# Designing a minibinder against a ThiS family protein

The target is a ThiS family protein from an unclassified member of the Planctomycetota, and the sequence shown may be one domain of it. ThiS proteins are small sulfur carriers in thiamine biosynthesis. The binder is a 92-residue minibinder. Every structure and outcome on this page was computed; nothing was measured.

Target sequence: MKVRVSSHLFEYTDGRDELEATGATARELLRDLDGRHPGLYFRVVDEQGALRRHINVFLGNRAERDLDQPLGEVDRVHVLGALSGG

Starting design: MKKYEFLKDGNLKVAVFEDDEDVNVRFVLENAPSVEEIREKMKKIFKSLGVKIMVKGIISDGDEAFAAVIFDVEKGEKIIEALEENGAKQIQ

Folding the sequences together gives this model.
């Protein structure tokens, strides 16, 4: 499964914007990535297991905040930080 | 949490997530894979709010472009108005 990340996360991905991960949900993908990129999970998910407010996840082209939604036939996930609009 | 979805021009999807703390607006521009295309559409929508849209944090995967903007909660009604004034139509 391809996971693309915005520049907000490059510190944790060695500057890579596209990663390979395995999992049935976005949470599982992020935990899989954290095994190779320590700290990435916590940068995206808070200590209560919720997606951080300034982080956004797209399952294919569908915006989601529930990290436990089954991915199904989605073949790519995007993780990006929000811009501040005030 | 409230979720609203909009479609503009047949290919710009906008999801608005609103709660007591903030409003998170997420954009997907289909069939137009440049960062600049989504940036310009966002810029037009938020022109009246004085929001400066930067290219950083926008992702393109060659087929689609993705962006998100987080706003203070008091802007929720103005965000919906800005979307509708720019031809976005609520689909959910």
């Amino acid at each position: 499964m391809k996971v693309r990340v915005s520049s907000h996360l490059f510190e944790y991905t060695d500057g890579r914007d596209e990663l390979e991960a395995t999992g049935a949900t976005a949470r599982e993908l992020l935990r899989d990535l954290d095994g190779r990129h320590p700290g990435l999970y916590f940068r995206v998910v808070d200590e209560q297991g919720a997606l951080r407010r300034h982080i956004n996840v797209f399952l294919g082209n569908r915006a989601e905040r529930d990290l436990d939604q089954p991915l199904g036939e989605v073949d790519r996930v995007h993780v990006l930080g929000a811009l501040s609009g005030g | 949490m409230k979720k609203y979805e909009f479609l503009k021009d047949g290919n710009l999807k906008v999801a608005v997530f609103e709660d007591d703390e903030d409003v998170n607006v997420r954009f997907v521009l289909e069939n137009a894979p440049s960062v600049e295309e989504i940036r310009e559409k966002m810029k037009k929508i938020f022109k009246s709010l004085g929001v400066k849209i930067m290219v950083k944090g926008i992702i393109s995967d060659g087929d689609e472009a993705f962006a998100a903007v987080i706003f203070d909660v008091e802007k929720g009604e103005k965000i919906i108005e800005a979307l509708e004034e720019n031809g976005a139509k609520q689909i959910q």

The site combined strand residues of the target (Arg4, Val5, Asn56, Phe58, His78 and Leu80) with loop residues, including Arg53, Asn61, Ala63, Arg65, Arg76 and the chain end from Ala82 to Gly86. It was mixed in character: arginines, an apolar patch around Phe58, and exposed backbone near the end of the chain.

In the starting design, the binder's Asp19, Glu21 and Asp22 formed salt bridges with the target's Arg53, while Asp61 and Glu64 did the same with Arg76. The binder's strand 3 crossed the target's Asn56 and Phe58. Its strand 4 placed Phe66 on Phe58 and paired, backbone to backbone, with Leu83, Gly85 and Gly86.

## 1. Glu64Tyr + Val69Ile + Ile70Met + Asn86Glu

This mutant was a better predicted binder than the starting design and became the best design so far. In strand 4, Tyr64 gave up Glu64's salt bridge with the target's Arg76 and hydrogen bond to Asn61, but packed against Asn61. Ile69 reached Ser84 and Gly85 as well as Leu83. Met70 kept its backbone pairing and moved its packing from Arg53 and Ala82 to His54. Residue 86, in helix 2, had no steady target contact either way. The extra apolar contact may have helped, but the four mutations were not separated.

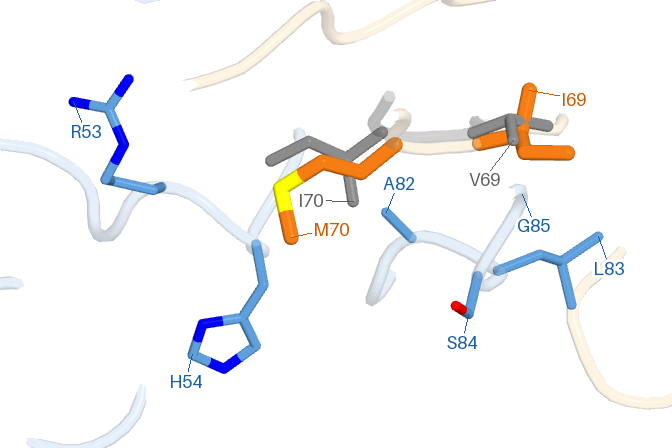
Close-up of Ile70Met and Val69Ile, with the old side chains in gray, the new ones in orange and target residues, including His54, Leu83 and Gly85, in blue. The close-ups each come from a single predicted structure, whose polar contacts are dashed; only those that persist from model to model count as bonds in the text.

## 2. Phe66Lys

The Phe66Lys mutant was a far poorer predicted binder than the best design so far, which stayed unchanged. Phe66, in strand 4, had packed on the target's Phe58 and His78. With lysine there, the complex could no longer be placed with confidence, so no new contacts can be described. A charged side chain probably suited this aromatic patch badly.

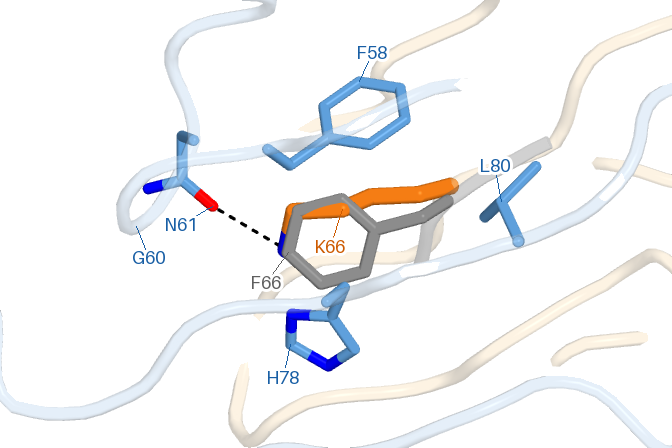
Close-up of Phe66Lys near the target's Phe58, Asn61, His78 and Leu80.

## 3. Glu21Tyr + Phe27Trp + Glu30Ile + Ile69Met

Expected to be a much weaker binder, this mutant was not carried forward. Glu21, in a loop, had held the target's Arg53 through a salt bridge, and Glu30, in strand 3, had hydrogen-bonded to Asn61. Ile69 had packed along Leu83 to Gly85, whereas Phe27 had only grazed Phe58. The prediction gave no reliable arrangement of the two chains. Losing two acidic side chains that made polar contacts may have contributed, though the mutations cannot be told apart.

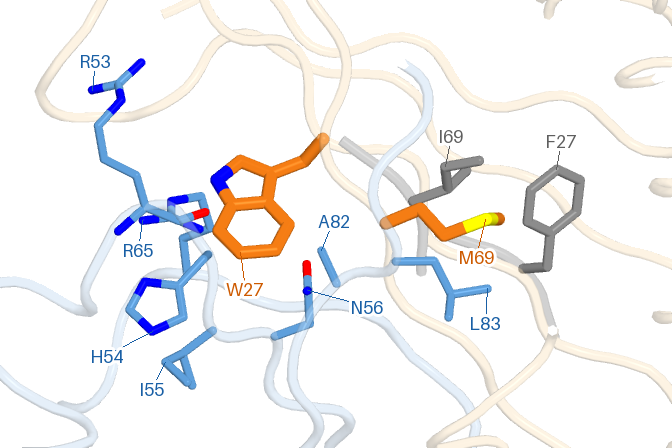
Close-up of Phe27Trp and Ile69Met, laid onto the earlier design's pose, near the target's Arg53, Asn56 and Leu83.

## 4. Asp61Glu

Although it kept the negative charge, the Asp61Glu mutant was a far poorer predicted binder, and the best design so far was retained. Asp61 sat in a loop, where it formed a salt bridge with the target's Arg76, hydrogen-bonded to His78 and packed on Arg4. The glutamate version had no dependable predicted pose. Its longer side chain may have fitted this spot less well.

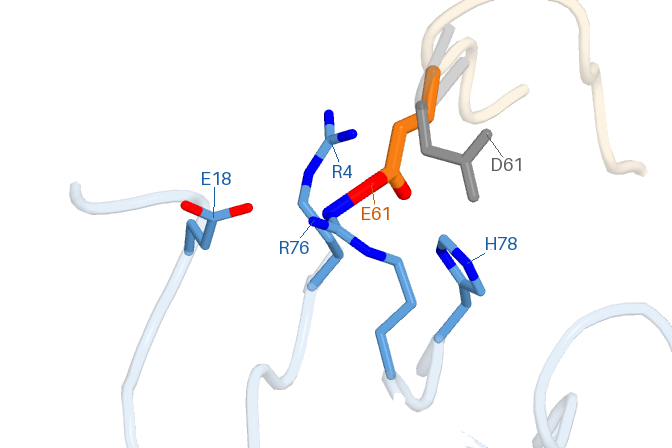
Close-up of Asp61Glu near the target's Arg4, Glu18, Arg76 and His78.

## 5. Phe66Tyr + Ala67Asp + Met70Glu + Asp72Pro

This strand 4 mutant was expected to be a far weaker binder, and it was dropped. Phe66 had packed on the target's Phe58 and His78, and Met70 on His54. Met70 and Asp72 had also paired through their backbones with the target's chain end, while Ala67 made only slight contact. No trustworthy complex was predicted afterward. Proline tends to disrupt strand pairing, which may be part of the reason, but any of the four could have contributed.

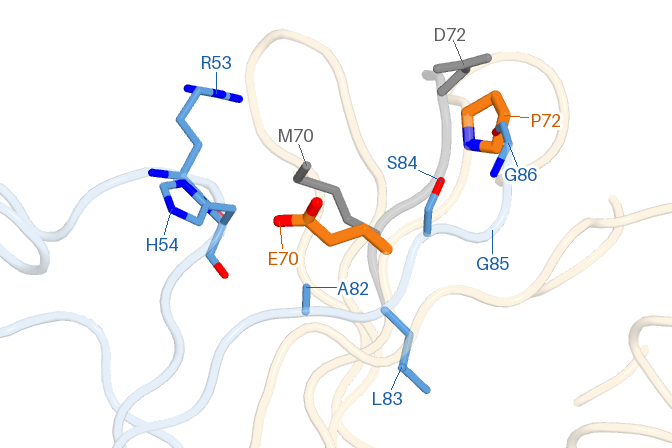
Close-up of Met70Glu and Asp72Pro, laid onto the earlier design's pose, near the target's His54, Leu83, Gly85 and Gly86.

## 6. Asp61Tyr

Replacing the loop aspartate with tyrosine gave a far poorer predicted binder, so the best design so far did not change. The mutation removed the charge that had paired with the target's Arg76, along with the side chain that had hydrogen-bonded to His78. Again the prediction settled on no confident pose. Tyrosine is bulky and uncharged, and probably could not replace aspartate beside an arginine.

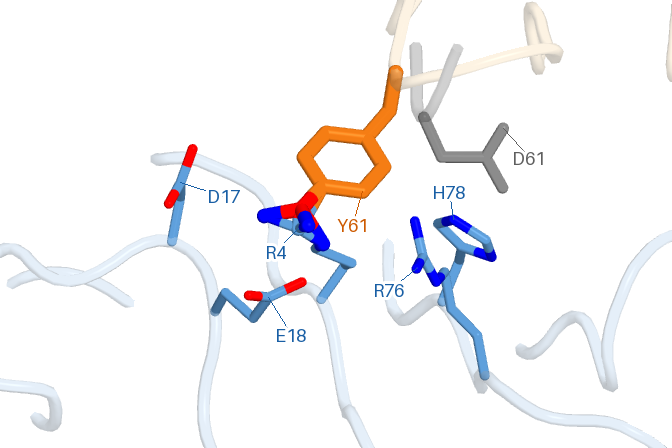
Close-up of Asp61Tyr near the target's Arg4, Asp17, Glu18, Arg76 and His78.

## 7. Met54Ala

The Met54Ala mutant was expected to bind about as well as the best design so far, and it was not adopted. Met54 lay in a loop and made only marginal contact with the target's Leu83; Ala54 did the same. With so little contact at stake, trimming the side chain probably had little to disturb.

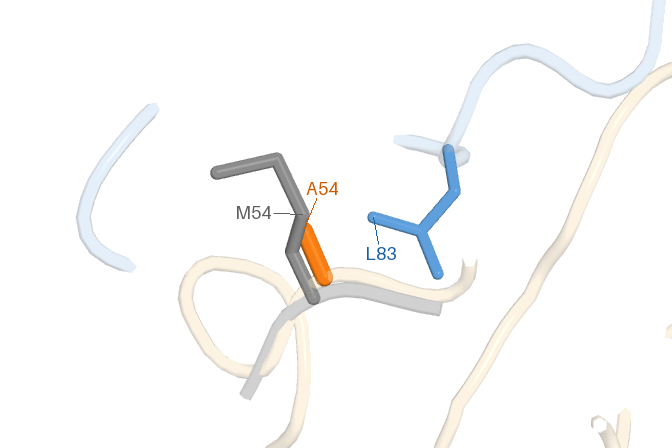
Close-up of Met54Ala near the target's Leu83.

## 8. Phe71Gln

Far weaker binding was expected of the Phe71Gln mutant, and the best design so far remained in place. Phe71, in strand 4, had packed on the target's Gly85. Once it was glutamine, the predicted complex lost its confident pose. An apolar aromatic ring probably suited this contact better than a polar amide, although one contact seems a small basis for so large a drop.

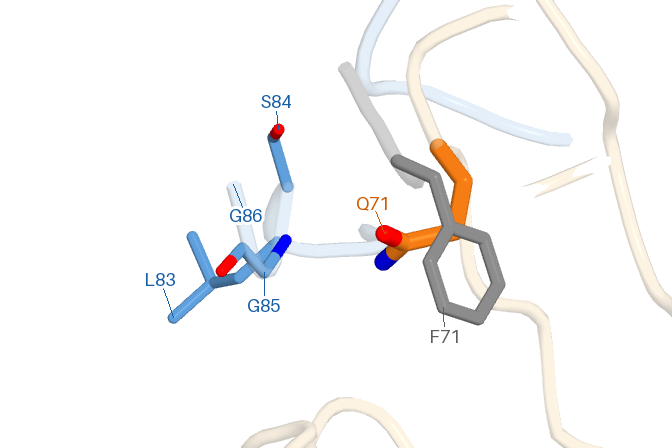
Close-up of Phe71Gln near the target's Leu83, Ser84, Gly85 and Gly86.

## 9. Phe27Ala

This mutant was a far poorer predicted binder and was not kept. Phe27, in strand 3, had barely met the target's Phe58, and Ala27 met nothing steadily. Elsewhere on the binder, Asn24 lost its hydrogen bond to the backbone of Arg53, Arg26 its packing on Arg65, and Val51 its packing on Gly85. Phe27's own target contact does not explain the drop; the large ring may instead have supported the binder's own fold.

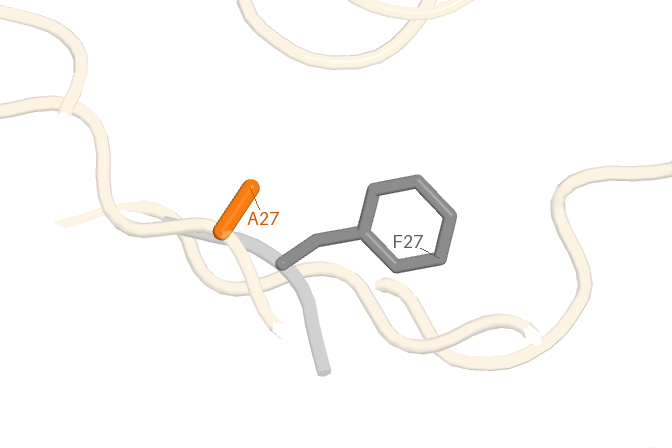
Close-up of Phe27Ala, where no target residue is close enough to be drawn.

## 10. Phe66His

The Phe66His mutant was a poorer predicted binder, leaving the best design so far as it was. His66 still packed on the target's Phe58 and His78, and it added hydrogen bonds to His78 and to the backbone of Gly60. Meanwhile, the binder's Ile69 lost its packing on Ser84 and Gly85. The new polar contacts did not make up for the change, perhaps because histidine is smaller and more polar than phenylalanine.

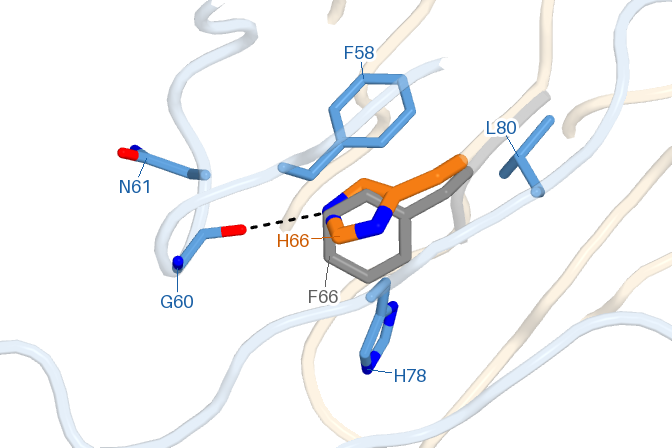
Close-up of Phe66His near the target's Phe58, Gly60, Asn61, His78 and Leu80.

## 11. Asn24Gln

Lengthening this strand 3 side chain produced a mutant expected to be a weaker binder, and it was set aside. Asn24 had hydrogen-bonded both to the target's Asn56 and to the backbone of Arg53. Gln24 kept only the Arg53 bond. Both residues carry the same amide group, so the extra length probably cost the second contact.

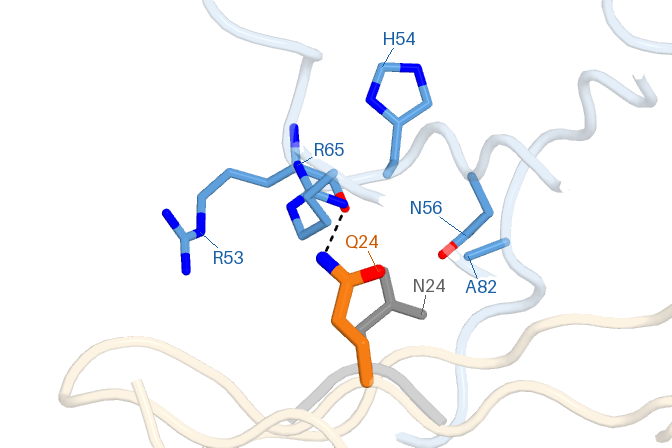
Close-up of Asn24Gln near the target's Arg53, His54, Asn56, Arg65 and Ala82.

## 12. Arg26Asn

The Arg26Asn mutant was a better predicted binder and became the best design so far. In the middle of strand 3, Arg26 had sat close to the target's Arg65, a like charge. Asn26 left Arg65 but kept the hydrogen bond to Asn56 and the packing on Asn56, Phe58 and Ala63. The binder's Lys3 and Lys13 gained hydrogen bonds to the backbones of Ala63 and Asn61, while Val51 and Ile69 lost some packing. Relief of charge repulsion is a likely reason.

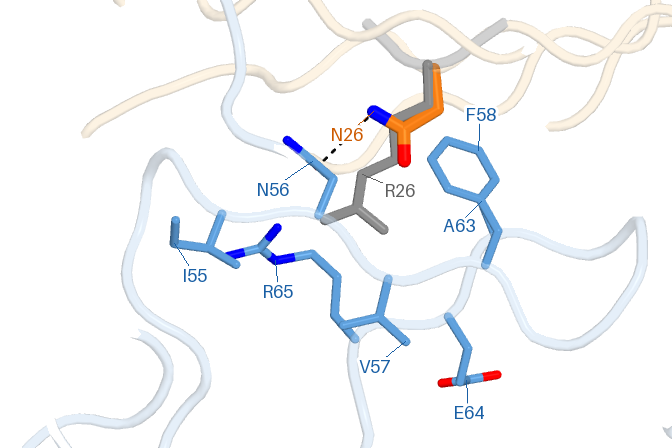
Close-up of Arg26Asn near the target's Asn56, Phe58, Ala63, Glu64 and Arg65.

## 13. Asp61Glu

Retested alongside Asn26, the Asp61Glu mutation again gave a poorer predicted binder, this time with a readable pose and a smaller drop. The best design so far was kept. Glu61 retained the salt bridge with the target's Arg76 and the hydrogen bond to His78, but it stopped packing on His78 and came close to the target's Glu18. The binder's Asn24 also lost its hydrogen bond to Asn56. Repulsion between the two glutamates may have added to the cost of the longer side chain.

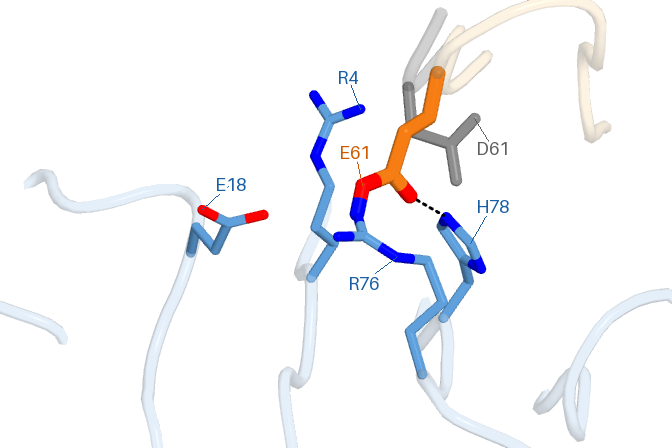
Close-up of Asp61Glu in the Asn26 design, near the target's Arg4, Glu18, Arg76 and His78.

## 14. Phe17Tyr + Asn26Thr + Ala68Ser + Met70Glu

Much weaker binding was expected of this mutant, and it went no further. Tyr17, in strand 2, gained a hydrogen bond to the backbone of the target's Ala63. Ser68 gained one to Asn56, and Glu70 one to His54. Against that, Thr26 lost its hydrogen bond to Asn56, and Glu70 no longer packed on Arg53. The swap of apolar for polar side chains may have cost more than it gained, but the mutations were not tested apart.

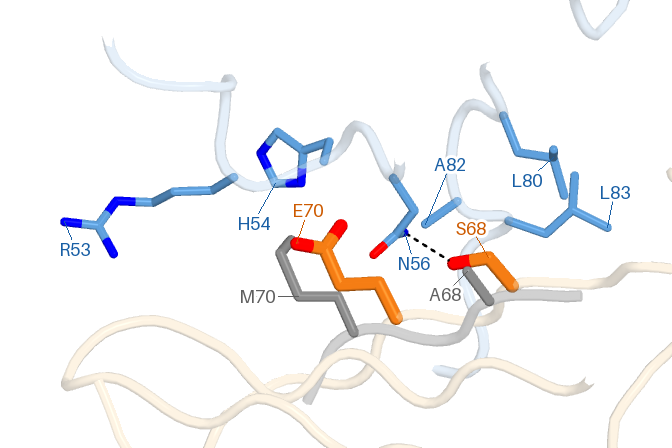
Close-up of Met70Glu and Ala68Ser near the target's Arg53, His54, Asn56, Ala82 and Leu83.

## 15. Phe27Met + Asp61Glu + Met70Tyr + Phe71Gln

This mutant was a far poorer predicted binder, and the best design so far stood. Tyr70 still packed on the target's Arg53 and His54, but the backbone pairing of residue 70 with Leu83 and Gly85 was gone. Gln71 had no steady contact, and Glu61 again approached the target's Glu18. Met27 made the same slight contact as Phe27. Loss of strand pairing probably weighed heavily, though its cause cannot be assigned to one mutation.

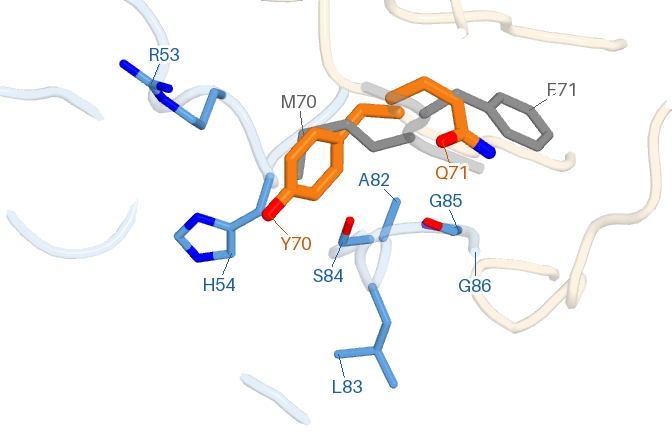
Close-up of Met70Tyr and Phe71Gln near the target's Arg53, His54, Leu83, Gly85 and Gly86.

## 16. Gly57Asp + Tyr64Leu + Ile69Val + Met70Ile

Predicted binding was about the same for this mutant, which was not carried forward. Leu64 packed on the target's Asn61 and Arg76 as Tyr64 had, Val69 matched Ile69's slight contacts, and Ile70 added packing on Ala82. In a loop, Asp57 gained a hydrogen bond to His8. Two backbone pairings, from the binder's Ala68 and Asp72, were lost. The strand 4 changes exchanged one apolar or aromatic side chain for another, which may be why little changed overall.

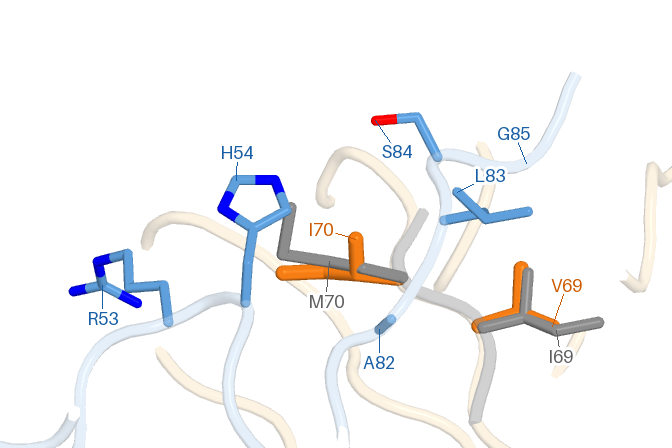
Close-up of Met70Ile and Ile69Val near the target's Arg53, His54, Ala82, Leu83 and Gly85.

## 17. Ala68Gly

The Ala68Gly mutant was expected to be a weaker binder, so the best design so far was unchanged. Ala68, in strand 4, had packed on the target's Asn56 and Ala82 and paired through its backbone with Leu83. Gly68 only skimmed these residues, and the pairing was lost. Glycine's flexibility may have made the strand less steady here.

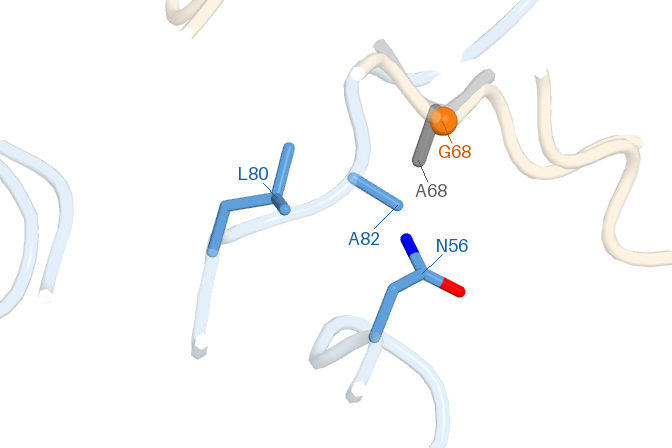
Close-up of Ala68Gly near the target's Asn56, Leu80 and Ala82.

## 18. Asp22Val

This mutant was a better predicted binder and became the best design so far. Asp22, at the strand 3 edge of the site, had formed a salt bridge with the target's Arg53. Val22 kept only the packing, yet the binder's Asp20 gained a salt bridge with Arg53, and Asp19 and Glu21 kept theirs. With several acids already around one arginine, Asp22's charge was probably dispensable.

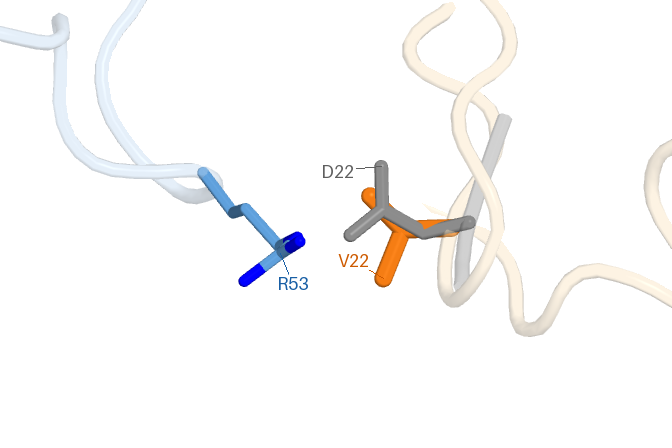
Close-up of Asp22Val near the target's Arg53.

## The final design

The Asp22Val mutant was the best design overall, and a far better predicted binder than the starting design.

Final design: MKKYEFLKDGNLKVAVFEDDEVVNVNFVLENAPSVEEIREKMKKIFKSLGVKIMVKGIISDGDYAFAAIMFDVEKGEKIIEALEEEGAKQIQ

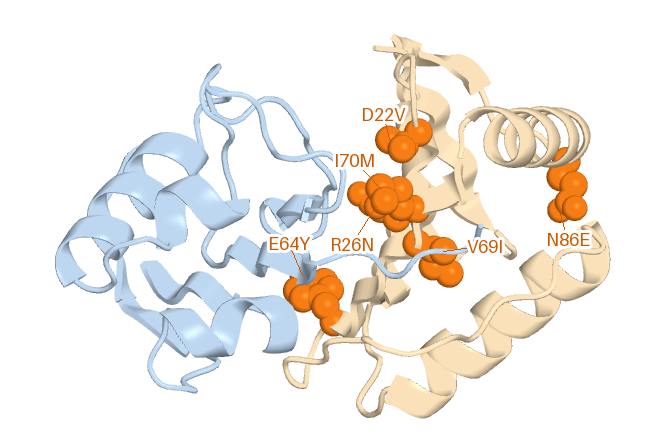
The whole final complex, with the target in pale blue, the binder in pale orange and the side chains that differ from the start as orange spheres.

## What this target wants from a binder

The predictions favored an apolar aromatic at position 66, against the target's Phe58 and His78: lysine and histidine each did worse alone, and tyrosine failed only within a group. Phenylalanine was also favored at 71, beside Gly85, and at 27, where its role may lie inside the binder.

Position 61 called for a short acid facing Arg76, since glutamate and tyrosine both lost ground. Around Arg53, a cluster of acids looked useful, but position 22 did better as valine while the neighboring acids remained.

In strand 3, asparagine was favored at 24 over glutamine, and at 26 over arginine, which sat too near the target's Arg65. Threonine at 26 was seen only in a failing group.

Strand 4 needed its backbone pairing with the target's chain end. Alanine was favored over glycine at 68. Apolar side chains at 69 and 70 were compatible with good predictions, while glutamate or tyrosine at 70 appeared only in groups that did far worse. Position 64 accepted tyrosine or leucine, again judged only in groups, and position 54 tolerated alanine.

Overall, the predictions advise against placing positive charge near Arg65 or on the Phe58 patch, lengthening the side chains at 24 and 61, and expecting an added hydrogen bond to repay lost apolar packing.